The target is the anti-sigma factor antagonist from a Spirochaetota bacterium.

Target sequence: MKVEQRINYGYVIYDITGDITYDNFTEIEDAIKDTLPDNFINVVLNIERVPYINSSALGWLVKLMKEVNAKGYHFFLMNVNQEIMGLLKLTNTLQYFKIIPNEQVLVEKEKKKELDKILNEIEEEKQE

Starting antibody Fv, numbered sequentially along each chain: VH: QVQLQQSGAELMKPGASVKISCKATGYDFDDDDMEWVKQRPGHGLEWIGEIDPFLGSINYNEKFKGKATFTADTSSNTAYMQLSSLTSEDSAVYYCARREFSPNIYSFYWGQGTSVTVSS VL: DIKMTQSPSSMYASLGERVTITCKASQDIFGLLSWFQQKPGKSPKTLIYRASNLEDGVPSRFSGSGSGQDYSLTISSLEYEDMGIYYCLQSLMFPLTFGSGTKLEIK

Predicted structure:
Amino acid sequence: MKVEQRINYGYVIYDITGDITYDNFTEIEDAIKDTLPDNFINVVLNIERVPYINSSALGWLVKLMKEVNAKGYHFFLMNVNQEIMGLLKLTNTLQYFKIIPNEQVLVEKEKKKELDKILNEIEEEKQE
Amino acid sequence: QVQLQQSGAELMKPGASVKISCKATGYDFDDDDMEWVKQRPGHGLEWIGEIDPFLGSINYNEKFKGKATFTADTSSNTAYMQLSSLTSEDSAVYYCARREFSPNIYSFYWGQGTSVTVSS
Amino acid sequence: DIKMTQSPSSMYASLGERVTITCKASQDIFGLLSWFQQKPGKSPKTLIYRASNLEDGVPSRFSGSGSGQDYSLTISSLEYEDMGIYYCLQSLMFPLTFGSGTKLEIK
Repeated sequence: MKVEQRINYGYVIYDITGDITYDNFTEIEDAIKDTLPDNFINVVLNIERVPYINSSALGWLVKLMKEVNAKGYHFFLMNVNQEIMGLLKLTNTLQYFKIIPNEQVLVEKEKKKELDKILNEIEEEKQE
Repeated sequence: QVQLQQSGAELMKPGASVKISCKATGYDFDDDDMEWVKQRPGHGLEWIGEIDPFLGSINYNEKFKGKATFTADTSSNTAYMQLSSLTSEDSAVYYCARREFSPNIYSFYWGQGTSVTVSS
Repeated sequence: DIKMTQSPSSMYASLGERVTITCKASQDIFGLLSWFQQKPGKSPKTLIYRASNLEDGVPSRFSGSGSGQDYSLTISSLEYEDMGIYYCLQSLMFPLTFGSGTKLEIK
């Protein structure tokens, strides 16, 4: 299992490759805790390349999400496949996760924020 | 400064619907969750549910499913709660509250409240 | 659902007295507990977030403590402006749940 960090769109994104099990979950936990920056509040686990999560690891993932939230960070899953989505539903844990469907959603959010900023500046200049 | 400005008091007839607004200023509206809370005299504070304006995801308290409907308009930075099929039990003050996420902070900021009175 | 048992439901205290209000959760909530003050006709005001952190602008006579299932709000020296109703809230699990409230009155 591999964990890589990148920062895009104002989000700290951890790209995970490989299955997530209780035997290897600490690699994700350590990567996040060791590298979580102070100047961003949005943490994403990109699981596009994660075919499988076992039920034991899912409990640890919920715990990690709550710990990250308690430090004042949003915690998201991104690119959740159908099998994992089914597991979240079956275990009644879906309600705890905020799920970004795909990275394009973040691109569109960034575009909207920039447009809103420009429009507000134009409106303020007209009033002056 | 963070402000949550709610719409004004409402006098309603039984069976009607009412829509309460909560306009957010002073923070990025779609970065935090918006909570809705009911306060009826003698019943304390009761959580109705929350909406994530970013993802549009909603979590209702089971007690309020079918009664409350949340929406959010990110173009106007406004959250809405609609209450349907009003009865005297819906007479209360309703609050919106921002659940803030910020490094080492996980706090709540409240709107001023909207009084809804359902007369017979 | 996580039940929040708040005590006492009401209390009388003298000016300058140390006041303690407690909340017990039906399970561990990992410090995800807030304290609010509400004066008549006003919205709730956050006093304490994450069990022990004082909100900006709240007088230092207020403090929060606790962990696991057991949490307390303390006013070190009661003032007239502290009269009102106090609520705790757990924010670990849906539905979010409030304590039933504590009405604080000056005798």

All structures and outcomes here are computed predictions, untested by experiment.

## Mutant 1: heavy-chain F54H

Heavy-chain F54H sharply decreases predicted affinity, so the starting design remains the incumbent. In CDR-H2, Phe54 lies against target Tyr11, Phe76, Ile100, Val105, Leu106 and Lys109. With histidine, no reliable complex emerges. In this arrangement, the largely hydrophobic patch probably suits a polar ring poorly.

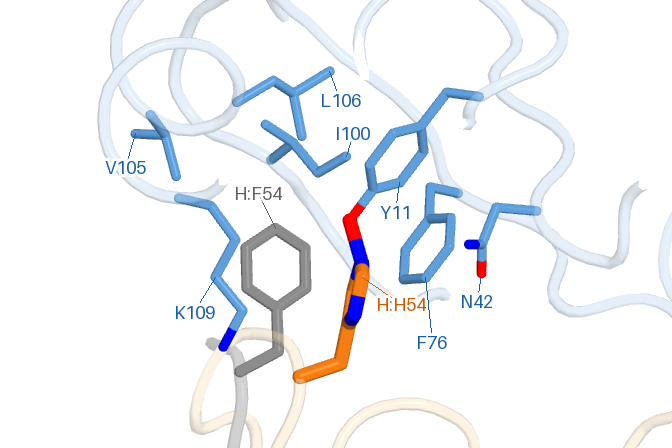
Heavy-chain F54H (old side chain gray, new orange) with target residues in blue, including Phe76, Ile100 and Val105. Throughout, dashed lines are the polar contacts of just the one model drawn; a bond that most other predictions lack is treated as absent in the text.

## Mutant 2: light-chain F30L

Light-chain F30L increases predicted affinity and becomes the incumbent. Phe30 in CDR-L1 has no consistent partner, whereas leucine meets target Ala70, perhaps fitting that helix more easily. Contacts from heavy-chain Pro103 to target Ile41 and light-chain Leu92 to target Lys66 are lost.

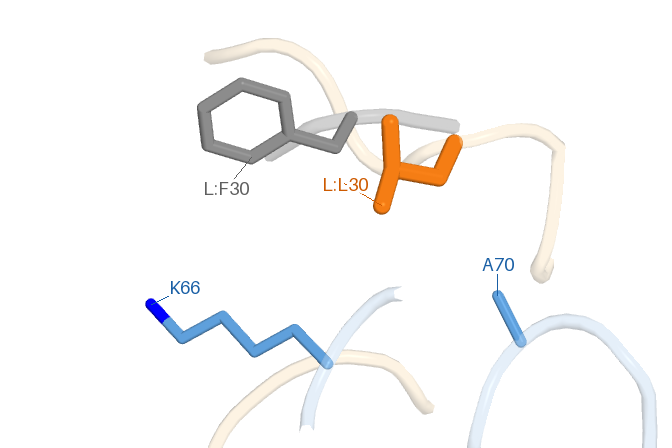
Light-chain F30L with target Lys66 and Ala70.

## Mutant 3: heavy-chain F54H

On the new incumbent, heavy-chain F54H again brings a large decrease in predicted affinity. Phe54 still covers most of the same hydrophobic patch, and histidine leaves the binding mode uncertain.

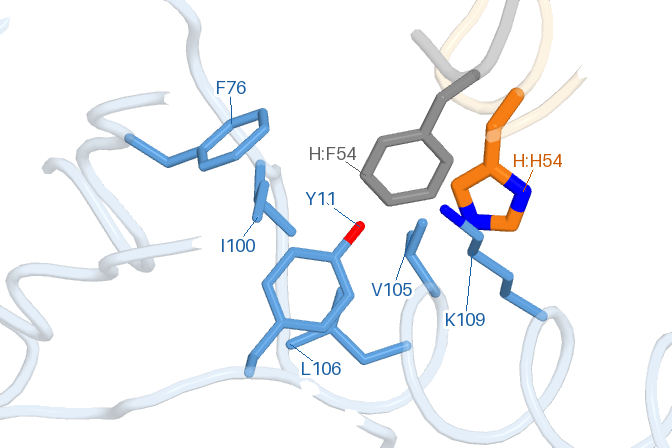
Heavy-chain F54H with target Phe76, Ile100 and Leu106.

## Mutant 4: heavy-chain F54I

With heavy-chain F54I, predicted affinity decreases. Of the ring's partners, isoleucine keeps only target Lys109. The antibody shifts, and target Lys98 trades heavy-chain Asp52 for a salt bridge with heavy-chain Glu50. The shorter, branched side chain apparently cannot span the patch.

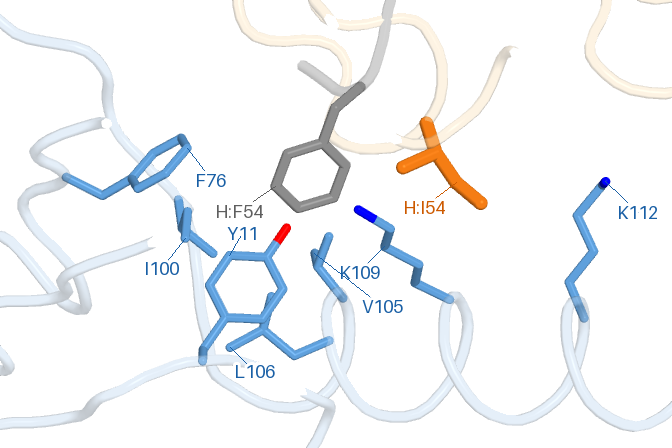
Heavy-chain F54I with target Phe76, Ile100 and Lys109.

## Mutant 5: heavy-chain F54L

Heavy-chain F54L also decreases predicted affinity. Leucine likewise retains only target Lys109, which loses its backbone hydrogen bond with heavy-chain Asp30. Together, the two aliphatic swaps suggest that hydrophobicity alone cannot replace the ring's reach and shape.

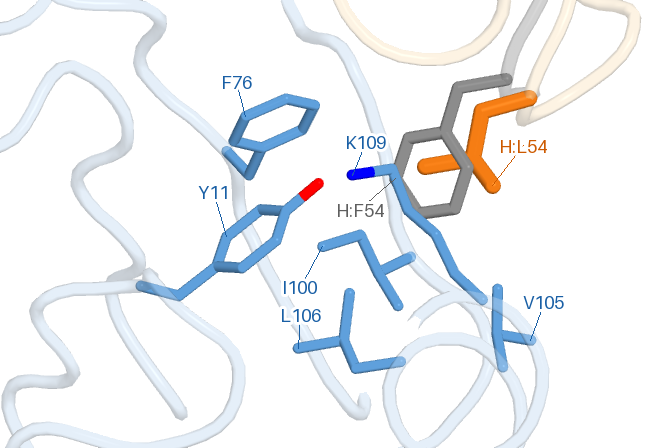
Heavy-chain F54L with target Phe76, Val105 and Lys109.

## Mutant 6: heavy-chain S57V

The heavy-chain swap S57V increases predicted affinity and is kept. Ser57 in CDR-H2 makes no lasting contact, while valine rests against target Lys98, plausibly along the lysine's hydrocarbon stem. That lysine exchanges heavy-chain Asp52 for Glu50, and heavy-chain Phe54 reaches target Glu108. One possible cost is that heavy-chain Asp30 approaches the similarly charged target Asp116.

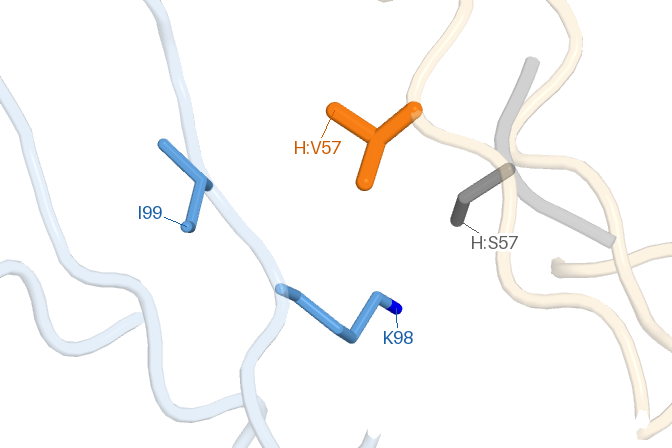
Heavy-chain S57V with target Lys98 and Ile99.

## Mutant 7: heavy-chain D33L, light-chain F94R

Pairing heavy-chain D33L with light-chain F94R decreases predicted affinity steeply, and the antibody cannot be placed reliably. In the incumbent, heavy-chain Asp33 forms a salt bridge with target Lys98, while light-chain Phe94 touches target Tyr96 and Lys98. Removing an acid and adding a positive charge near this lysine could each be harmful.

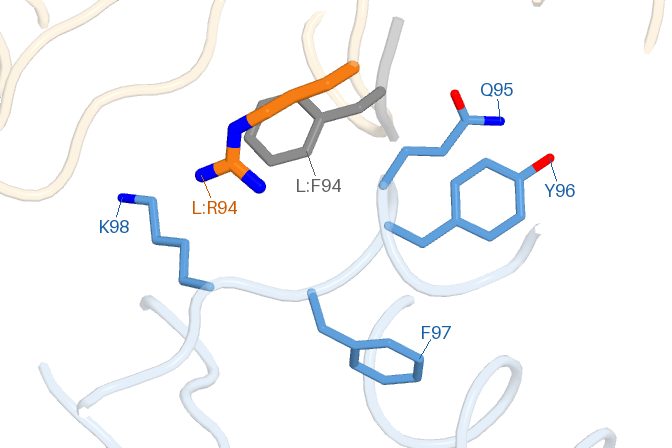
Light-chain F94R with target Tyr96 and Lys98.

## Mutant 8: heavy-chain D30H, light-chain R50W

Heavy-chain D30H with light-chain R50W greatly decreases predicted affinity, yielding no dependable complex. Heavy-chain Asp30 provides a backbone hydrogen bond to target Lys109 and a salt bridge to Lys112, and light-chain Arg50 hydrogen-bonds to the backbone of target Ala70. Lost polar contacts or tryptophan's bulk may be responsible.

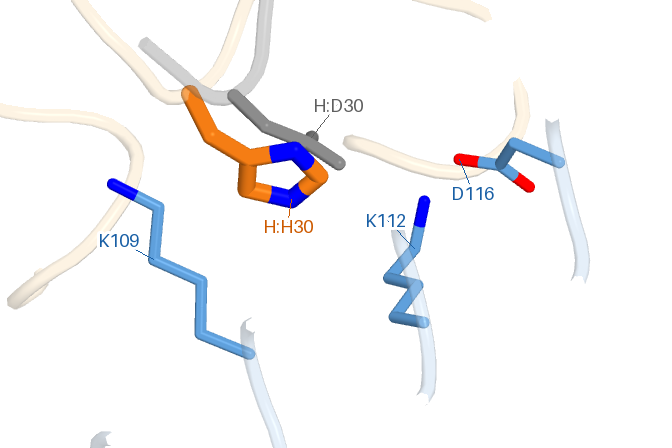
Heavy-chain D30H with target Lys109, Lys112 and Asp116.

## Mutant 9: heavy-chain F54H

Tried alongside Val57, heavy-chain F54H sharply decreases predicted affinity. The incumbent's Phe54 now lies along target Glu108, Lys109 and Lys112. Even beside this more polar helical surface, histidine gives no trustworthy structure from which to read a cause.

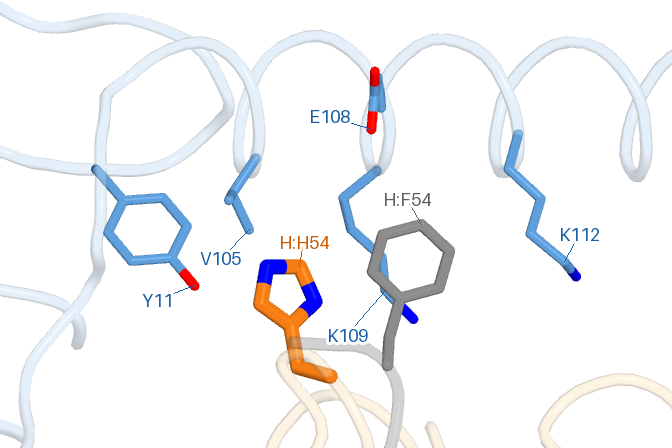
Heavy-chain F54H with target Glu108, Lys109 and Lys112.

## Mutant 10: heavy-chain V57S, P103A

When heavy-chain V57S and P103A are combined, predicted affinity decreases. Serine only grazes target Lys98, which returns to heavy-chain Asp52, and alanine in CDR-H3 loses proline's contact with target Ile41. Reversing the favorable S57V probably contributes, but the share due to P103A is unknown.

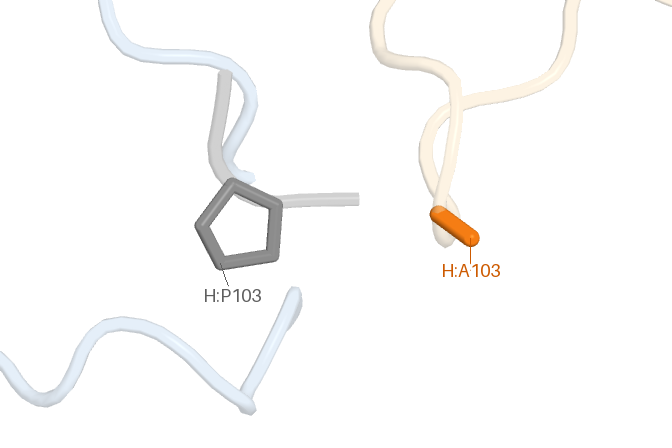
Heavy-chain P103A, with the old binder overlaid on the new pose and no target residue near enough to draw.

## Mutant 11: heavy-chain L55I, P103L, Y106F

Heavy-chain L55I, P103L and Y106F together cause a large decrease in predicted affinity. Ile55 keeps target Phe76 but exchanges Val105 for Lys98. Heavy-chain Leu103 leaves target Ile41 for Asp38, Asn39 and Phe40, and heavy-chain Phe106 meets target Gly72 where tyrosine only brushed Asn69. The salt bridge from heavy-chain Glu50 also disappears. New contacts evidently need not compensate for those displaced, though no single swap can be blamed.

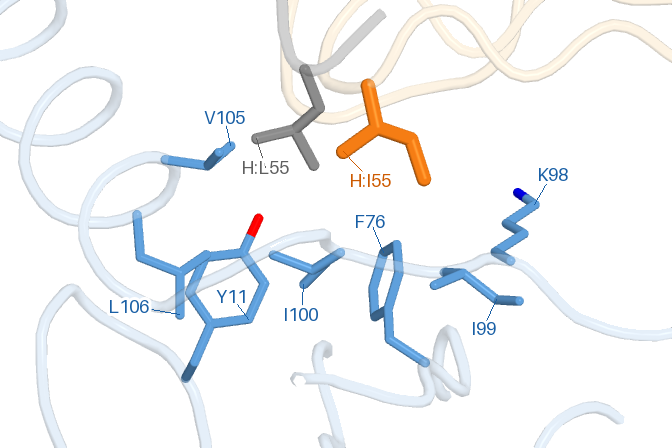
Heavy-chain L55I with target Phe76, Lys98 and Val105.

## Mutant 12: heavy-chain S102T, N104E

Heavy-chain S102T and N104E together increase predicted affinity, and both CDR-H3 swaps join the incumbent. Threonine, with its extra methyl group, settles against target Ile41, which serine scarcely reaches. Glutamate has no regular partner, losing asparagine's faint contact with target Lys71. Neighboring heavy-chain Phe101 gains target Asn69 and Gly72. Better loop packing is a plausible explanation, although neither swap is tested alone.

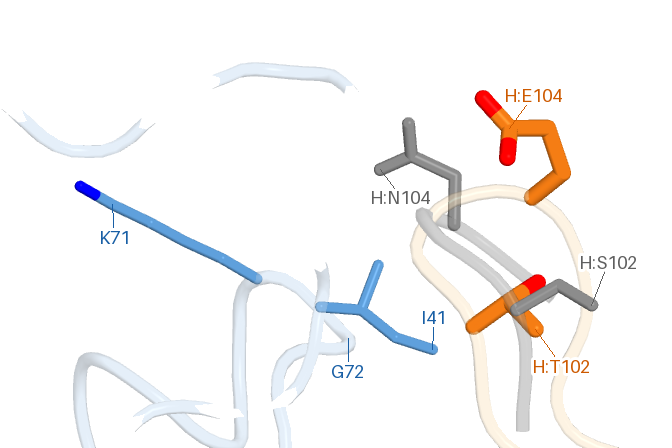
Heavy-chain S102T and N104E with target Ile41, Lys71 and Gly72.

## Mutant 13: heavy-chain N59D, T102L

With heavy-chain N59D and T102L, predicted affinity decreases greatly. Asn59 in CDR-H2 hydrogen-bonds to the backbone of target Gln95 and Phe97. Aspartate loses these bonds, perhaps because its side chain cannot donate a hydrogen. Leucine keeps target Ile41 and adds a backbone hydrogen bond with Gly72, but the antibody shifts, and either swap could be responsible.

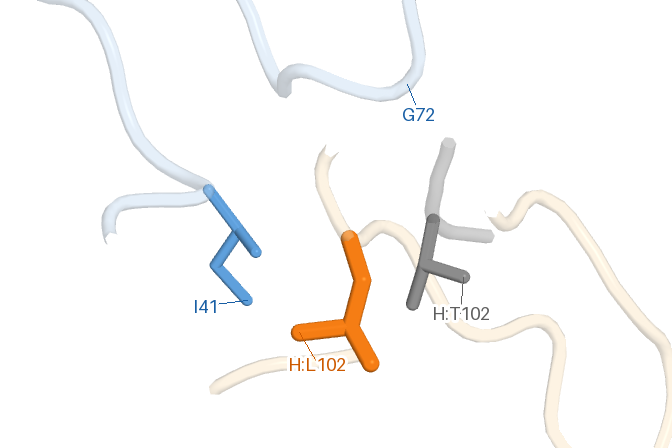
Heavy-chain T102L with target Ile41 and Gly72.

## Mutant 14: heavy-chain D28G, E50G, V57L

The heavy-chain trio D28G, E50G and V57L decreases predicted affinity. The glycines remove salt bridges to target Lys113 and Lys98, respectively. Leucine retains valine's contact with target Ile100 and reaches Phe76 and Ile99, but leaves Lys98. Its added packing seems insufficient to offset the lost charge pairs.

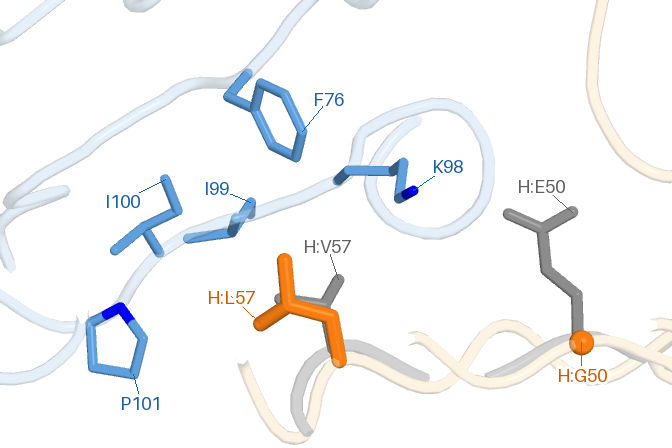
Heavy-chain V57L and E50G with target Phe76, Lys98 and Ile100.

## Mutant 15: heavy-chain F54H

On the incumbent from mutant 12, heavy-chain F54H decreases predicted affinity steeply. Histidine hydrogen-bonds to target Tyr11 and Lys109 but gives up phenylalanine's contacts with Glu108 and Lys112. Heavy-chain Asp30 and Asp31 also lose salt bridges to target Lys112 and Lys109, which may outweigh the new bonds.

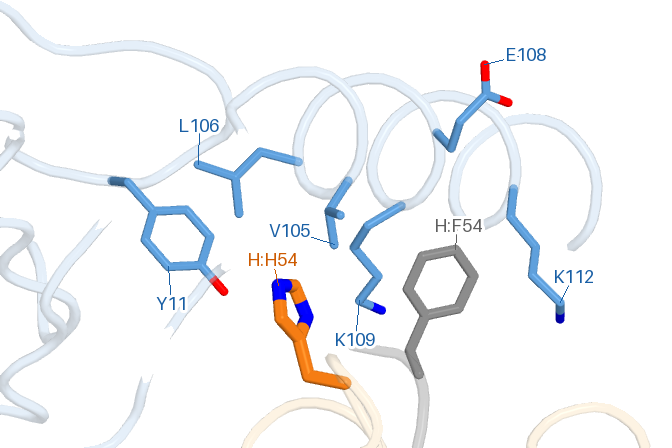
Heavy-chain F54H with target Tyr11, Lys109 and Lys112.

## Mutant 16: heavy-chain D30T, F54H, Y106N

Combining heavy-chain D30T, F54H and Y106N increases predicted affinity, and all three are kept. Threonine hydrogen-bonds to target Lys113, giving up aspartate's bonds to Lys109 and Lys112 but removing the like charge near Asp116. Histidine lies along target Lys109, Glu110 and Lys113, hydrogen-bonding to Glu110. Heavy-chain position 106 has no stable contact before or after. Elsewhere, heavy-chain Leu55 gains target Tyr11, and light-chain Leu92 gains target Asn69 and Ala70.

Since F54H alone fares badly on the same incumbent, one or both companion swaps make the difference, possibly by letting histidine settle elsewhere on the helix.

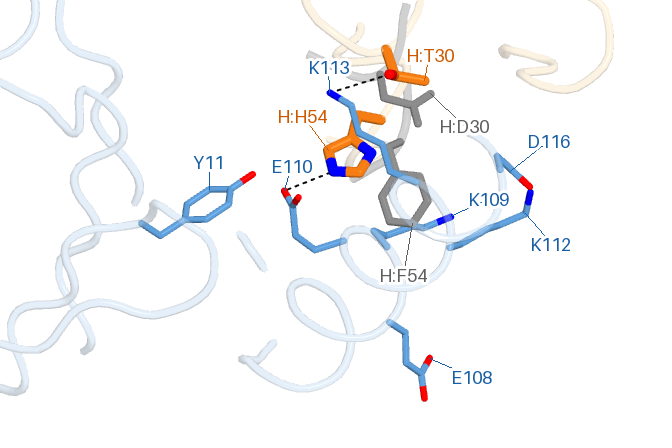
Heavy-chain F54H and D30T with target Lys109, Glu110, Lys113 and Asp116.

## What the predictions favor

Mutant 16 is the best design overall, with predicted affinity far above that of the start. It carries light-chain F30L and heavy-chain D30T, F54H, S57V, S102T, N104E and Y106N.

Final sequence: VH: QVQLQQSGAELMKPGASVKISCKATGYDFTDDDMEWVKQRPGHGLEWIGEIDPHLGVINYNEKFKGKATFTADTSSNTAYMQLSSLTSEDSAVYYCARREFTPEINSFYWGQGTSVTVSS VL: DIKMTQSPSSMYASLGERVTITCKASQDILGLLSWFQQKPGKSPKTLIYRASNLEDGVPSRFSGSGSGQDYSLTISSLEYEDMGIYYCLQSLMFPLTFGSGTKLEIK

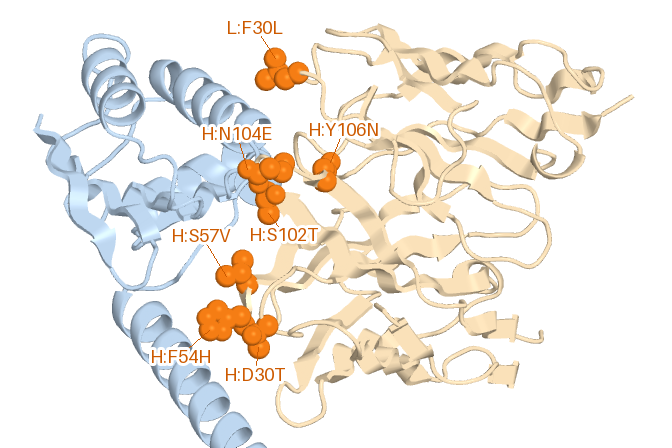
The final complex, with the target pale blue, the binder pale orange and side chains changed from the start as orange spheres.

The predictions favor surrounding target Lys98 with acids at heavy-chain 33 and 50, and nonpolar side chains at heavy-chain 57 and light-chain 94. Heavy-chain Asn59 supplies an amide for the nearby target backbone, while heavy-chain Leu55 covers target Tyr11, Phe76 and Ile100. Compact heavy-chain Thr102 and Pro103 suit target Ile41, with aromatic heavy-chain Phe101 alongside, and leucine at light-chain 30 suits target Ala70. The charged target helix bearing Glu110 and Lys113 accepts polar partners in heavy-chain Thr30, Asp31 and His54.

At heavy-chain 54, the predictions prefer phenylalanine to every lone replacement tried, and accept histidine only in combination. They disfavor mutants that strip acids from around target Lys98 or lose the bonds to the target backbone at Gln95 and Phe97, although that evidence comes from combined swaps.